Client: My target is RelE, the mRNA-degrading toxin of an archaeal RelBE toxin-antitoxin system: MSYNVLLAEDAREYVSALDEKSTRIIKENLRKLAEEPYPRPGAGSGDREKLTVDGEEIYRLHIGRTHTAFYDVLEELEEVRVVEIVDIDEAHKRYG

My starting design is an 81-residue minibinder: NLKKEFKKFKKFYKKLFKISIKERKKGEPDFDFLEILHNILKKDQIKVKKVLEESGHPKKDYYLLMVKKMFAYVEKPKYKV

Folding the sequences together gives this model.
Amino acid sequence: MSYNVLLAEDAREYVSALDEKSTRIIKENLRKLAEEPYPRPGAGSGDREKLTVDGEEIYRLHIGRTHTAFYDVLEELEEVRVVEIVDIDEAHKRYG
Amino acid sequence: NLKKEFKKFKKFYKKLFKISIKERKKGEPDFDFLEILHNILKKDQIKVKKVLEESGHPKKDYYLLMVKKMFAYVEKPKYKV
Repeated sequence: MSYNVLLAEDAREYVSALDEKSTRIIKENLRKLAEEPYPRPGAGSGDREKLTVDGEEIYRLHIGRTHTAFYDVLEELEEVRVVEIVDIDEAHKRYG
Repeated sequence: NLKKEFKKFKKFYKKLFKISIKERKKGEPDFDFLEILHNILKKDQIKVKKVLEESGHPKKDYYLLMVKKMFAYVEKPKYKV
């Protein structure tokens, strides 16, 4: 099954501020979510992680050693919504 | 308290989310109507974000991320990857 990978405004703004090389790297990594958005042990998706806080879930994709994308899956619309992208230092500061 | 305000937002959001999904599945969605729903949620989102930021709660950044997640569901996507 294939999902449409869509950027929310905050994520789009992050990507728009990057150089061409970084943009290509991020888009290549995000396109992987179109085929498999969920973390699965042993399936080459170790860069993906599910986070749960008080019963609410969100997913995290590690992009190289520089970017972290937070996303969710809207199964009703067959979409992956990338909620925000932050650099790794900011992710550690906010989320640990 | 922080959990109470987050639960209120989540409850309100879930009602509007279901309406939004139903509209988006139509062959010709009314995007003006969806924009009205988006603006309603934006007002509520601002209130909840303020409470969360002022709380000093050790998990406030997680709650803020979850509010963003919920808001992104009703937002008209502007960029496909």

How does it sit?

Consultant: Every structure and verdict here comes from computed predictions of the interface, with no affinity measured. The binder's third helix lays L65 and M66 against a hydrophobic patch around target I58, while binder K68 and K69 pair with nearby acids. The first helix reaches target E56, E76 and L77, and the tail forms backbone hydrogen bonds with the target strand carrying V5 and L7. Each step is compared with the parent sequence, the best design so far.

Client: What does the swap Y62V do?

Consultant: Y62, in the third helix, touches target V53 and Y95 and hydrogen-bonds to the latter's backbone. The variant ties with the parent sequence in silico. Valine keeps only V53, which binder Y63 now also touches, perhaps compensating.

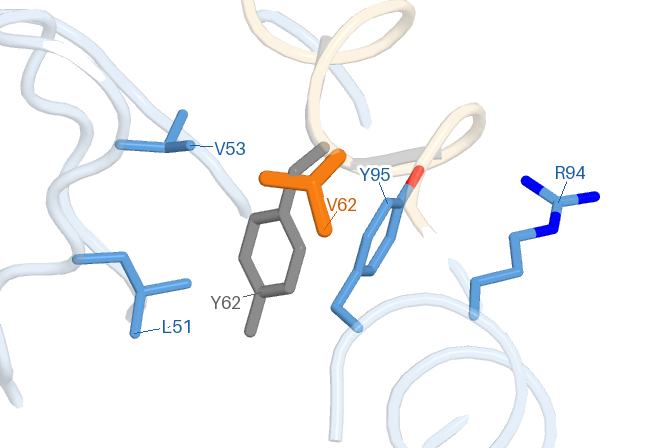
Y62V beside target L51, V53, R94 and Y95, with the old side chain gray, the new one orange and target residues blue. Here and below, any dashes link polar atoms that lie close in one sampled model; only those that persist from model to model count as bonds in the text.

Client: And K59Y, at a loop lysine that grazes target V53?

Consultant: It underperforms in silico. Tyrosine finds no lasting contact, though so small a loss hardly explains the result.

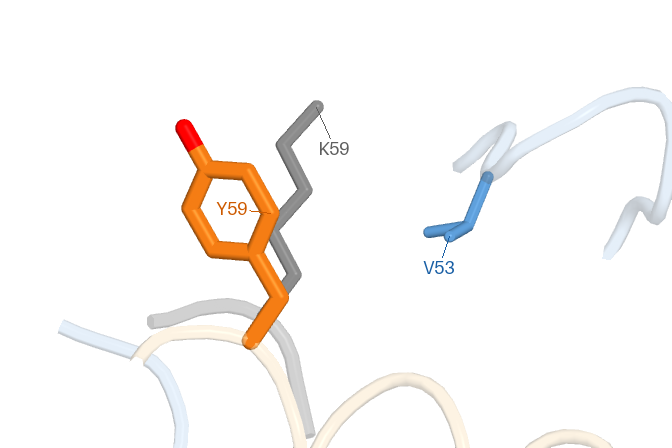
K59Y beside target V53.

Client: How about I21M?

Consultant: I21, in the first helix, rests against target E76 and L77. The prediction is essentially unchanged. Methionine keeps L77, and binder K25 gains a salt bridge to E76, possibly an even trade.

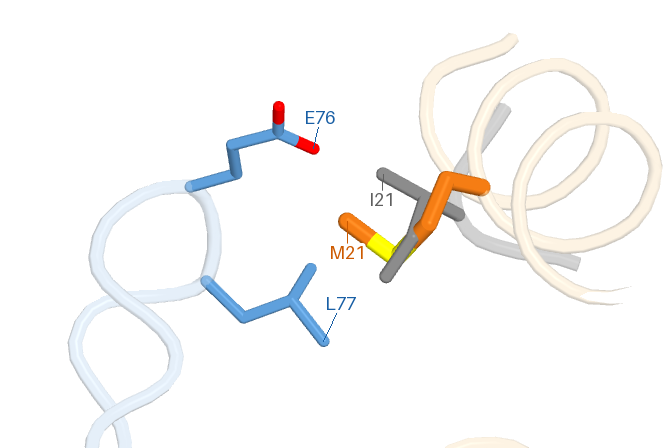
I21M with target E76 and L77.

Client: What about K69N with K80F?

Consultant: K69 forms a salt bridge with target E56 and bonds to the backbone of E57, while K80, in the tail, touches target N4 and L6. The pair underperforms in silico. Asparagine trades those bonds for one to target D72, and phenylalanine takes over strand contacts from binder V81. Either the lost charge pair or the shifted tail could be responsible.

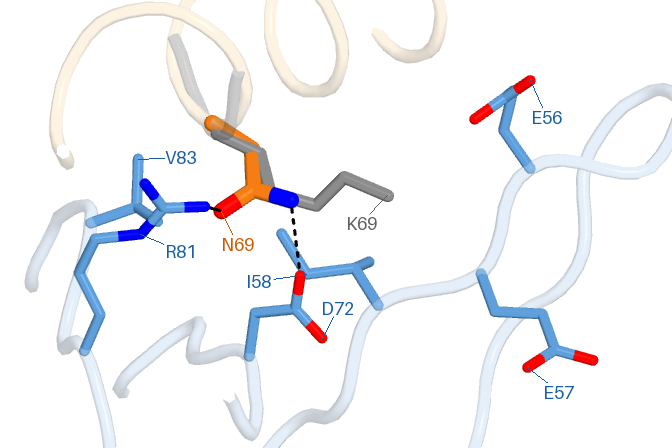
K69N among target E56, E57, I58 and D72.

Client: Suppose Y62R comes with E75F?

Consultant: Y62 leans on target V53 and Y95, and loop residue E75 hydrogen-bonds with target E9 and R81. This comes out level. Arginine retains V53 and the bond to Y95. Phenylalanine only brushes R81, but the backbone of binder Y73 picks up that bond, which may cover the loss.

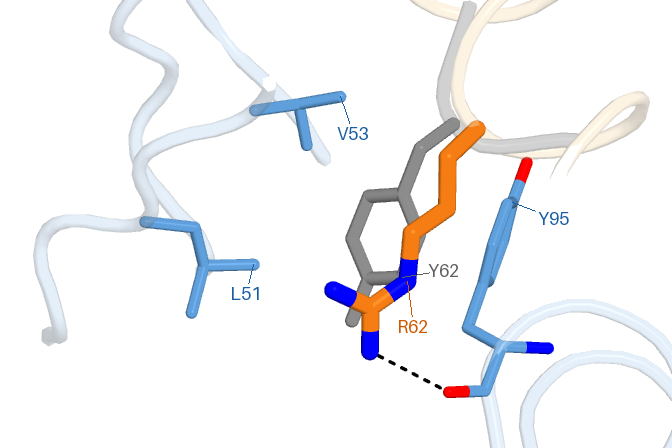
Y62R near target L51, V53 and Y95.

Client: And E75R alone, replacing that same partner of target E9 and R81?

Consultant: It makes no appreciable difference, so the start remains the parent sequence. Arginine scarcely reaches R81 and binder Y73 again supplies the bond, suggesting the glutamate is dispensable.

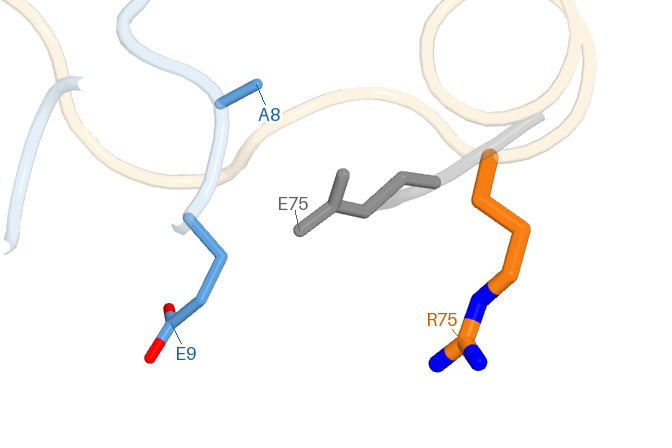
E75R beside target A8 and E9.

Client: What happens with K10R and Y62L?

Consultant: K10, in the first helix, pairs with target E56, and Y62 meets target V53 and Y95. Together the swaps outperform the parent sequence in silico, and both are carried forward. Arginine keeps the salt bridge and adds a hydrogen bond to the backbone of target D54, while leucine keeps both packing partners. Arginine's extra hydrogen-bond donors or leucine's fit may help, but neither swap is tested alone.

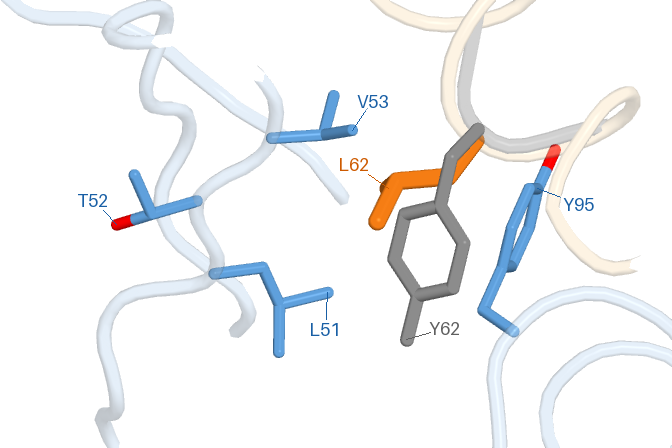
Y62L among target L51, T52, V53 and Y95.

Client: From there, what about R10E with K80G?

Consultant: R10 holds target D54 and E56, and K80 lies against target N4 and L6. In silico, this step underperforms. Glutamate puts a negative charge beside E56, and glycine hardly meets the strand. Repulsion and a looser tail are both plausible causes.

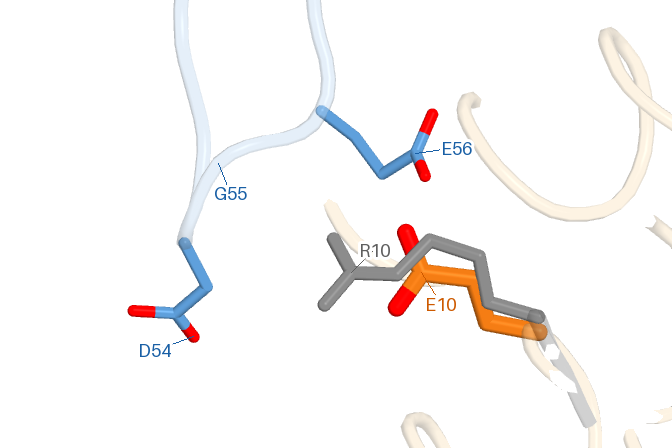
R10E facing target D54, G55 and E56.

Client: How do Y63I and V81D fare?

Consultant: Y63 touches target V53 and hydrogen-bonds to D54. The terminal V81 pairs with the backbone of target V5 and nestles against L7, K27 and L30. The variant underperforms by a wide margin in silico. Neither new residue keeps a stable contact, and binder Y79 loses its backbone pairing. Aspartate probably suits that greasy site poorly, though losing the tyrosine may matter too.

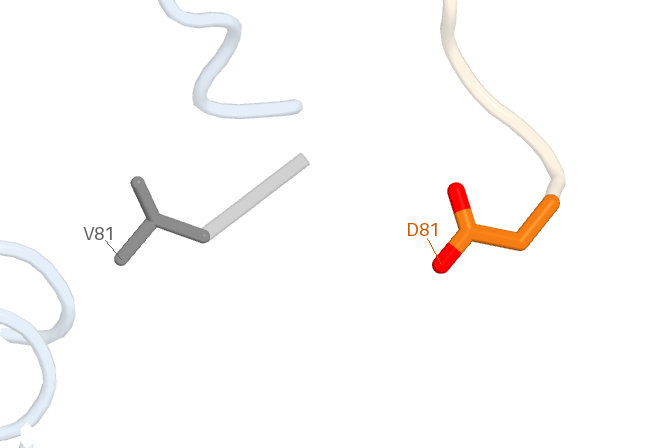
V81D, with the old binder laid onto the new pose and no target residue close enough to draw.

Client: And F6V, where the first helix lays a ring against target D54 and E56?

Consultant: That heavily underperforms in silico. Valine makes no persistent contact, and binder M66 loses target E57. The smaller side chain seems unable to span the gap.

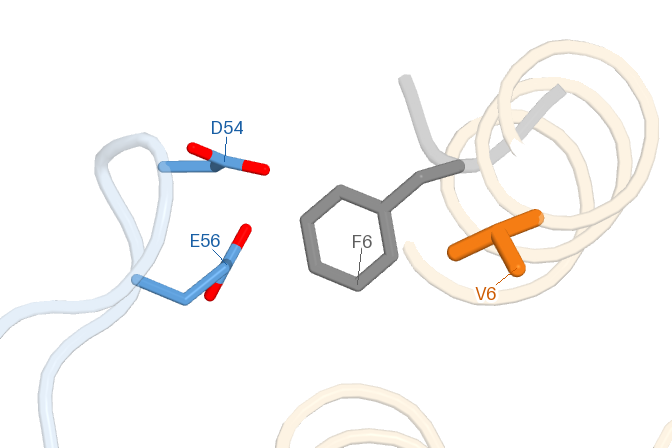
F6V with target D54 and E56.

Client: What about F71V, at a third-helix position with no regular target contact?

Consultant: It outperforms in silico and joins the parent sequence. Valine has no regular contact either, so the contacts leave this gain unexplained.

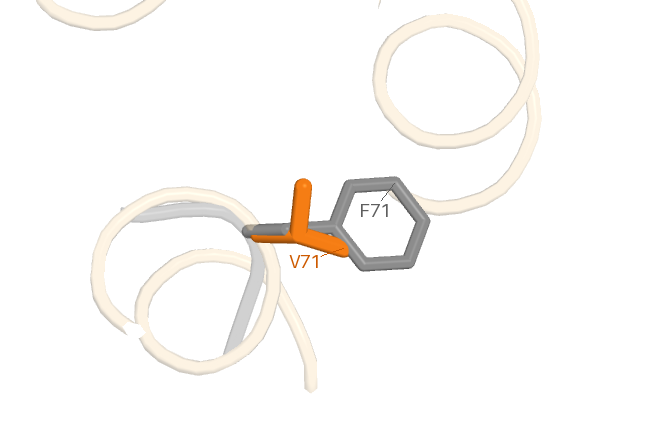
F71V, with no target residue near enough to show.

Client: What does L65Y do?

Consultant: L65 sits among target I58, F70, E84 and Y95. Tyrosine underperforms sharply in silico. It exchanges Y95 for target V83, while binder F6, R10 and F17 each lose a contact. The larger, more polar ring may fit badly enough to displace the first helix.

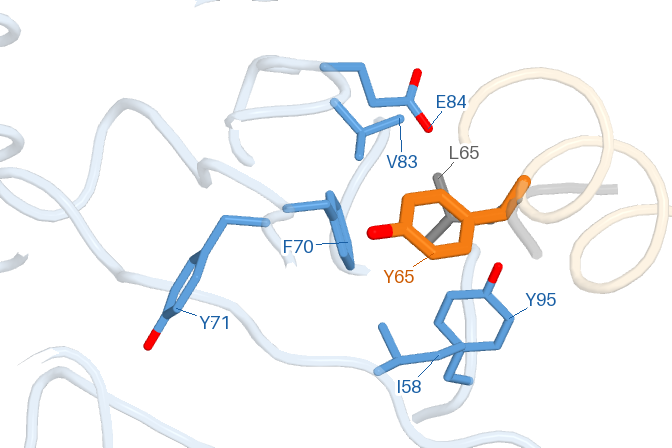
L65Y among target I58, F70, V83, E84 and Y95.

Client: And M66R, next door?

Consultant: M66 lies across target V53, E56, E57 and I58. This swap severely underperforms in silico. No reliable pose emerges, so I can only infer that a charge is costly on this partly hydrophobic surface, despite the acids nearby.

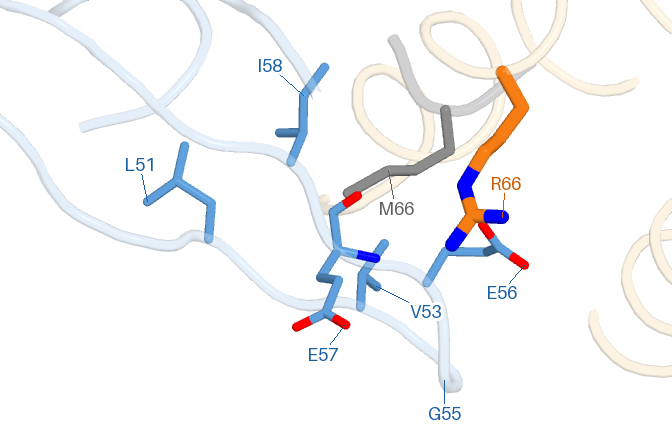
M66R laid onto the earlier design's pose, near target V53, E56, E57 and I58.

Client: What if the step is M66Y with R24W?

Consultant: M66 covers that same patch, while R24, in the first helix, touches target L77 and sits near the like-charged R81. The combination underperforms greatly in silico. Tryptophan keeps L77, but tyrosine retains only target E56. Lost packing at binder position 66 is a likely cause, although the swaps are not separated.

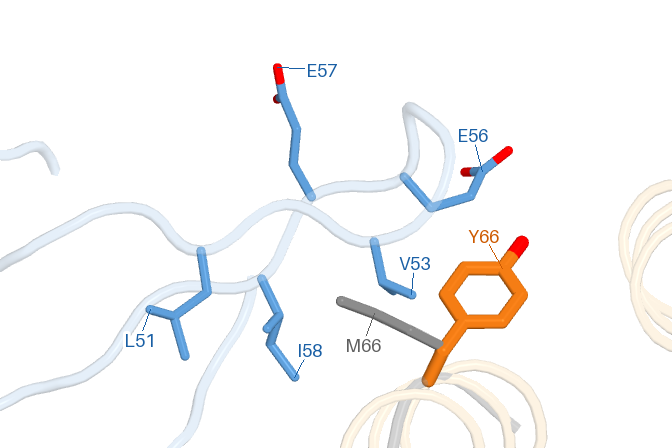
M66Y beside target V53, E56, E57 and I58.

Client: How about D61F with A72L?

Consultant: Both are in the third helix, where D61 contacts target R94 and Y95 and the backbone of A72 bonds to target R81. The variant underperforms badly in silico and cannot be placed with confidence. Added bulk at either site might keep the helix from seating.

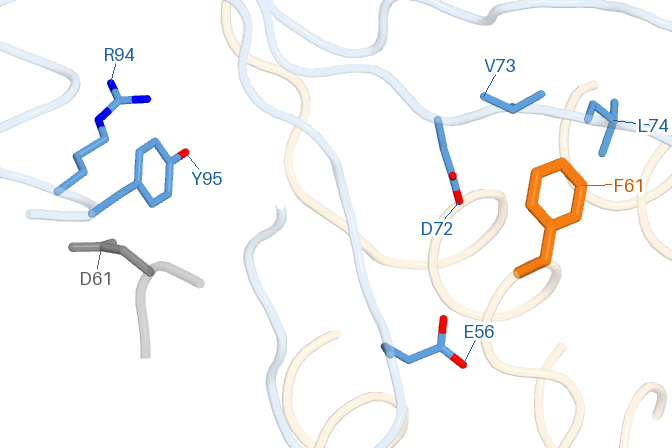
D61F laid onto the earlier design's pose, with target residues including R94 and Y95.

Client: And D61L with M66R, changing the contacts with target R94 and Y95 and the patch around I58?

Consultant: In silico it underperforms by a long way, with no trustworthy pose. M66R does that alone, so this says little about D61L.

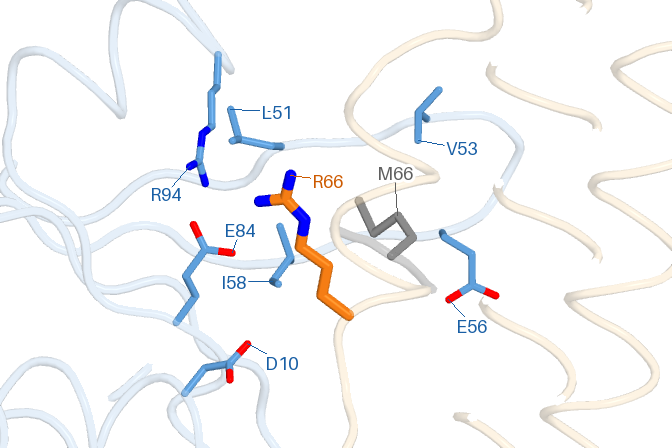
M66R from the double swap, laid onto the earlier design's pose, with target V53, E56 and I58.

Client: What about A72P, at the alanine whose backbone bonds to target R81?

Consultant: It underperforms steeply in silico, leaving the pose uncertain. Proline lacks the amide hydrogen that helical bonding needs, so it may distort this end of the helix.

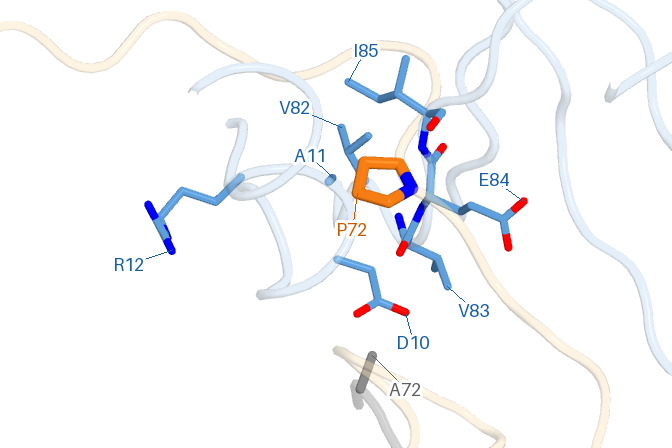
A72P laid onto the earlier design's pose, with target residues including V83 and E84.

Client: And K80R?

Consultant: K80 hydrogen-bonds to target N4 and touches L6. The variant is on a par with the parent sequence, which stays as it is. Arginine reproduces both contacts, the likely reason little changes.

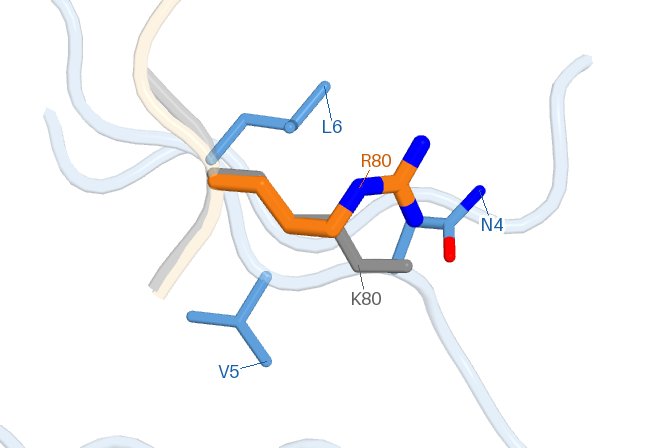
K80R along target N4, V5 and L6.

Client: What does F17K do?

Consultant: F17, in the first helix, rests on target L74 and E76. Lysine outperforms it in silico and is kept. It only skims E76, and a few contacts elsewhere disappear, so the interface offers no clear explanation. A charged residue may simply suit a partly exposed position.

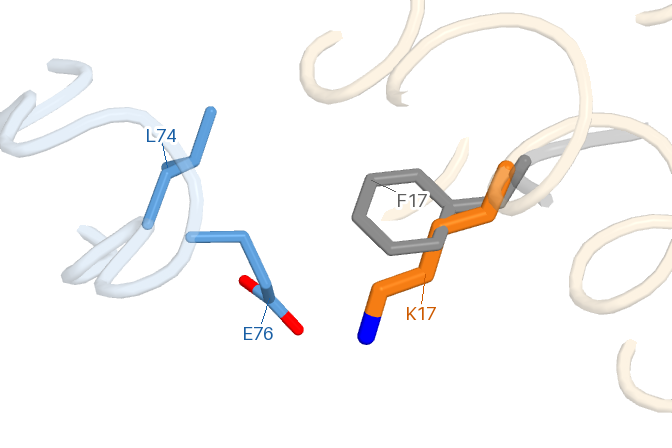
F17K near target L74 and E76.

Client: Which design ranks best overall?

Consultant: The one carrying K10R, F17K, Y62L and F71V, which far outperforms the start in silico and has a confidently predicted interface: NLKKEFKKFRKFYKKLKKISIKERKKGEPDFDFLEILHNILKKDQIKVKKVLEESGHPKKDLYLLMVKKMVAYVEKPKYKV

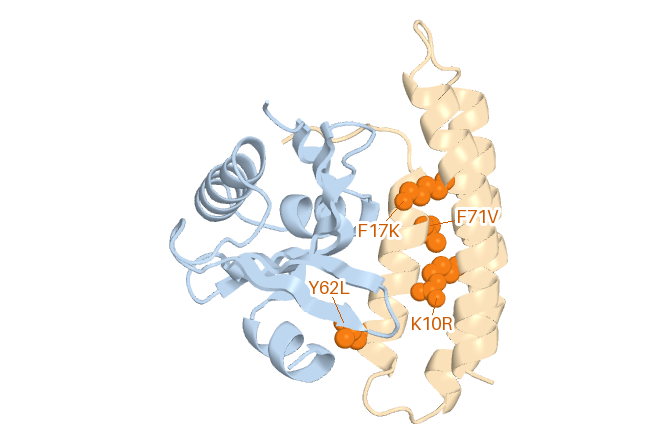
The whole final complex, with the target pale blue, the binder pale orange and side chains that differ from the start as orange spheres.

Client: So what does this target want from a binder?

Consultant: The predictions favor nonaromatic hydrophobic side chains at the center, with binder L65 and M66 against the patch around target I58 and L62 beside target V53. Around them they favor positive charges facing acids: binder R10 and K69 at target E56, and binder K68 at target D10 and E84. They also favor the large ring of binder F6, and a tail whose Y79 and V81 pair with the target strand. Binder positions 21, 62 and 75 tolerate the alternatives tried, and 80 accepts arginine, while 17 and 71 do better with lysine and valine than with phenylalanine.

On the binder, they argue against valine at 6, tyrosine at 59 or 65, arginine at 66 and proline at 72. Acids at 10 or 81, tyrosine at 66, added bulk at 61 or 72, and losing Y63 or K69 also look unfavorable, though that evidence comes only from paired swaps.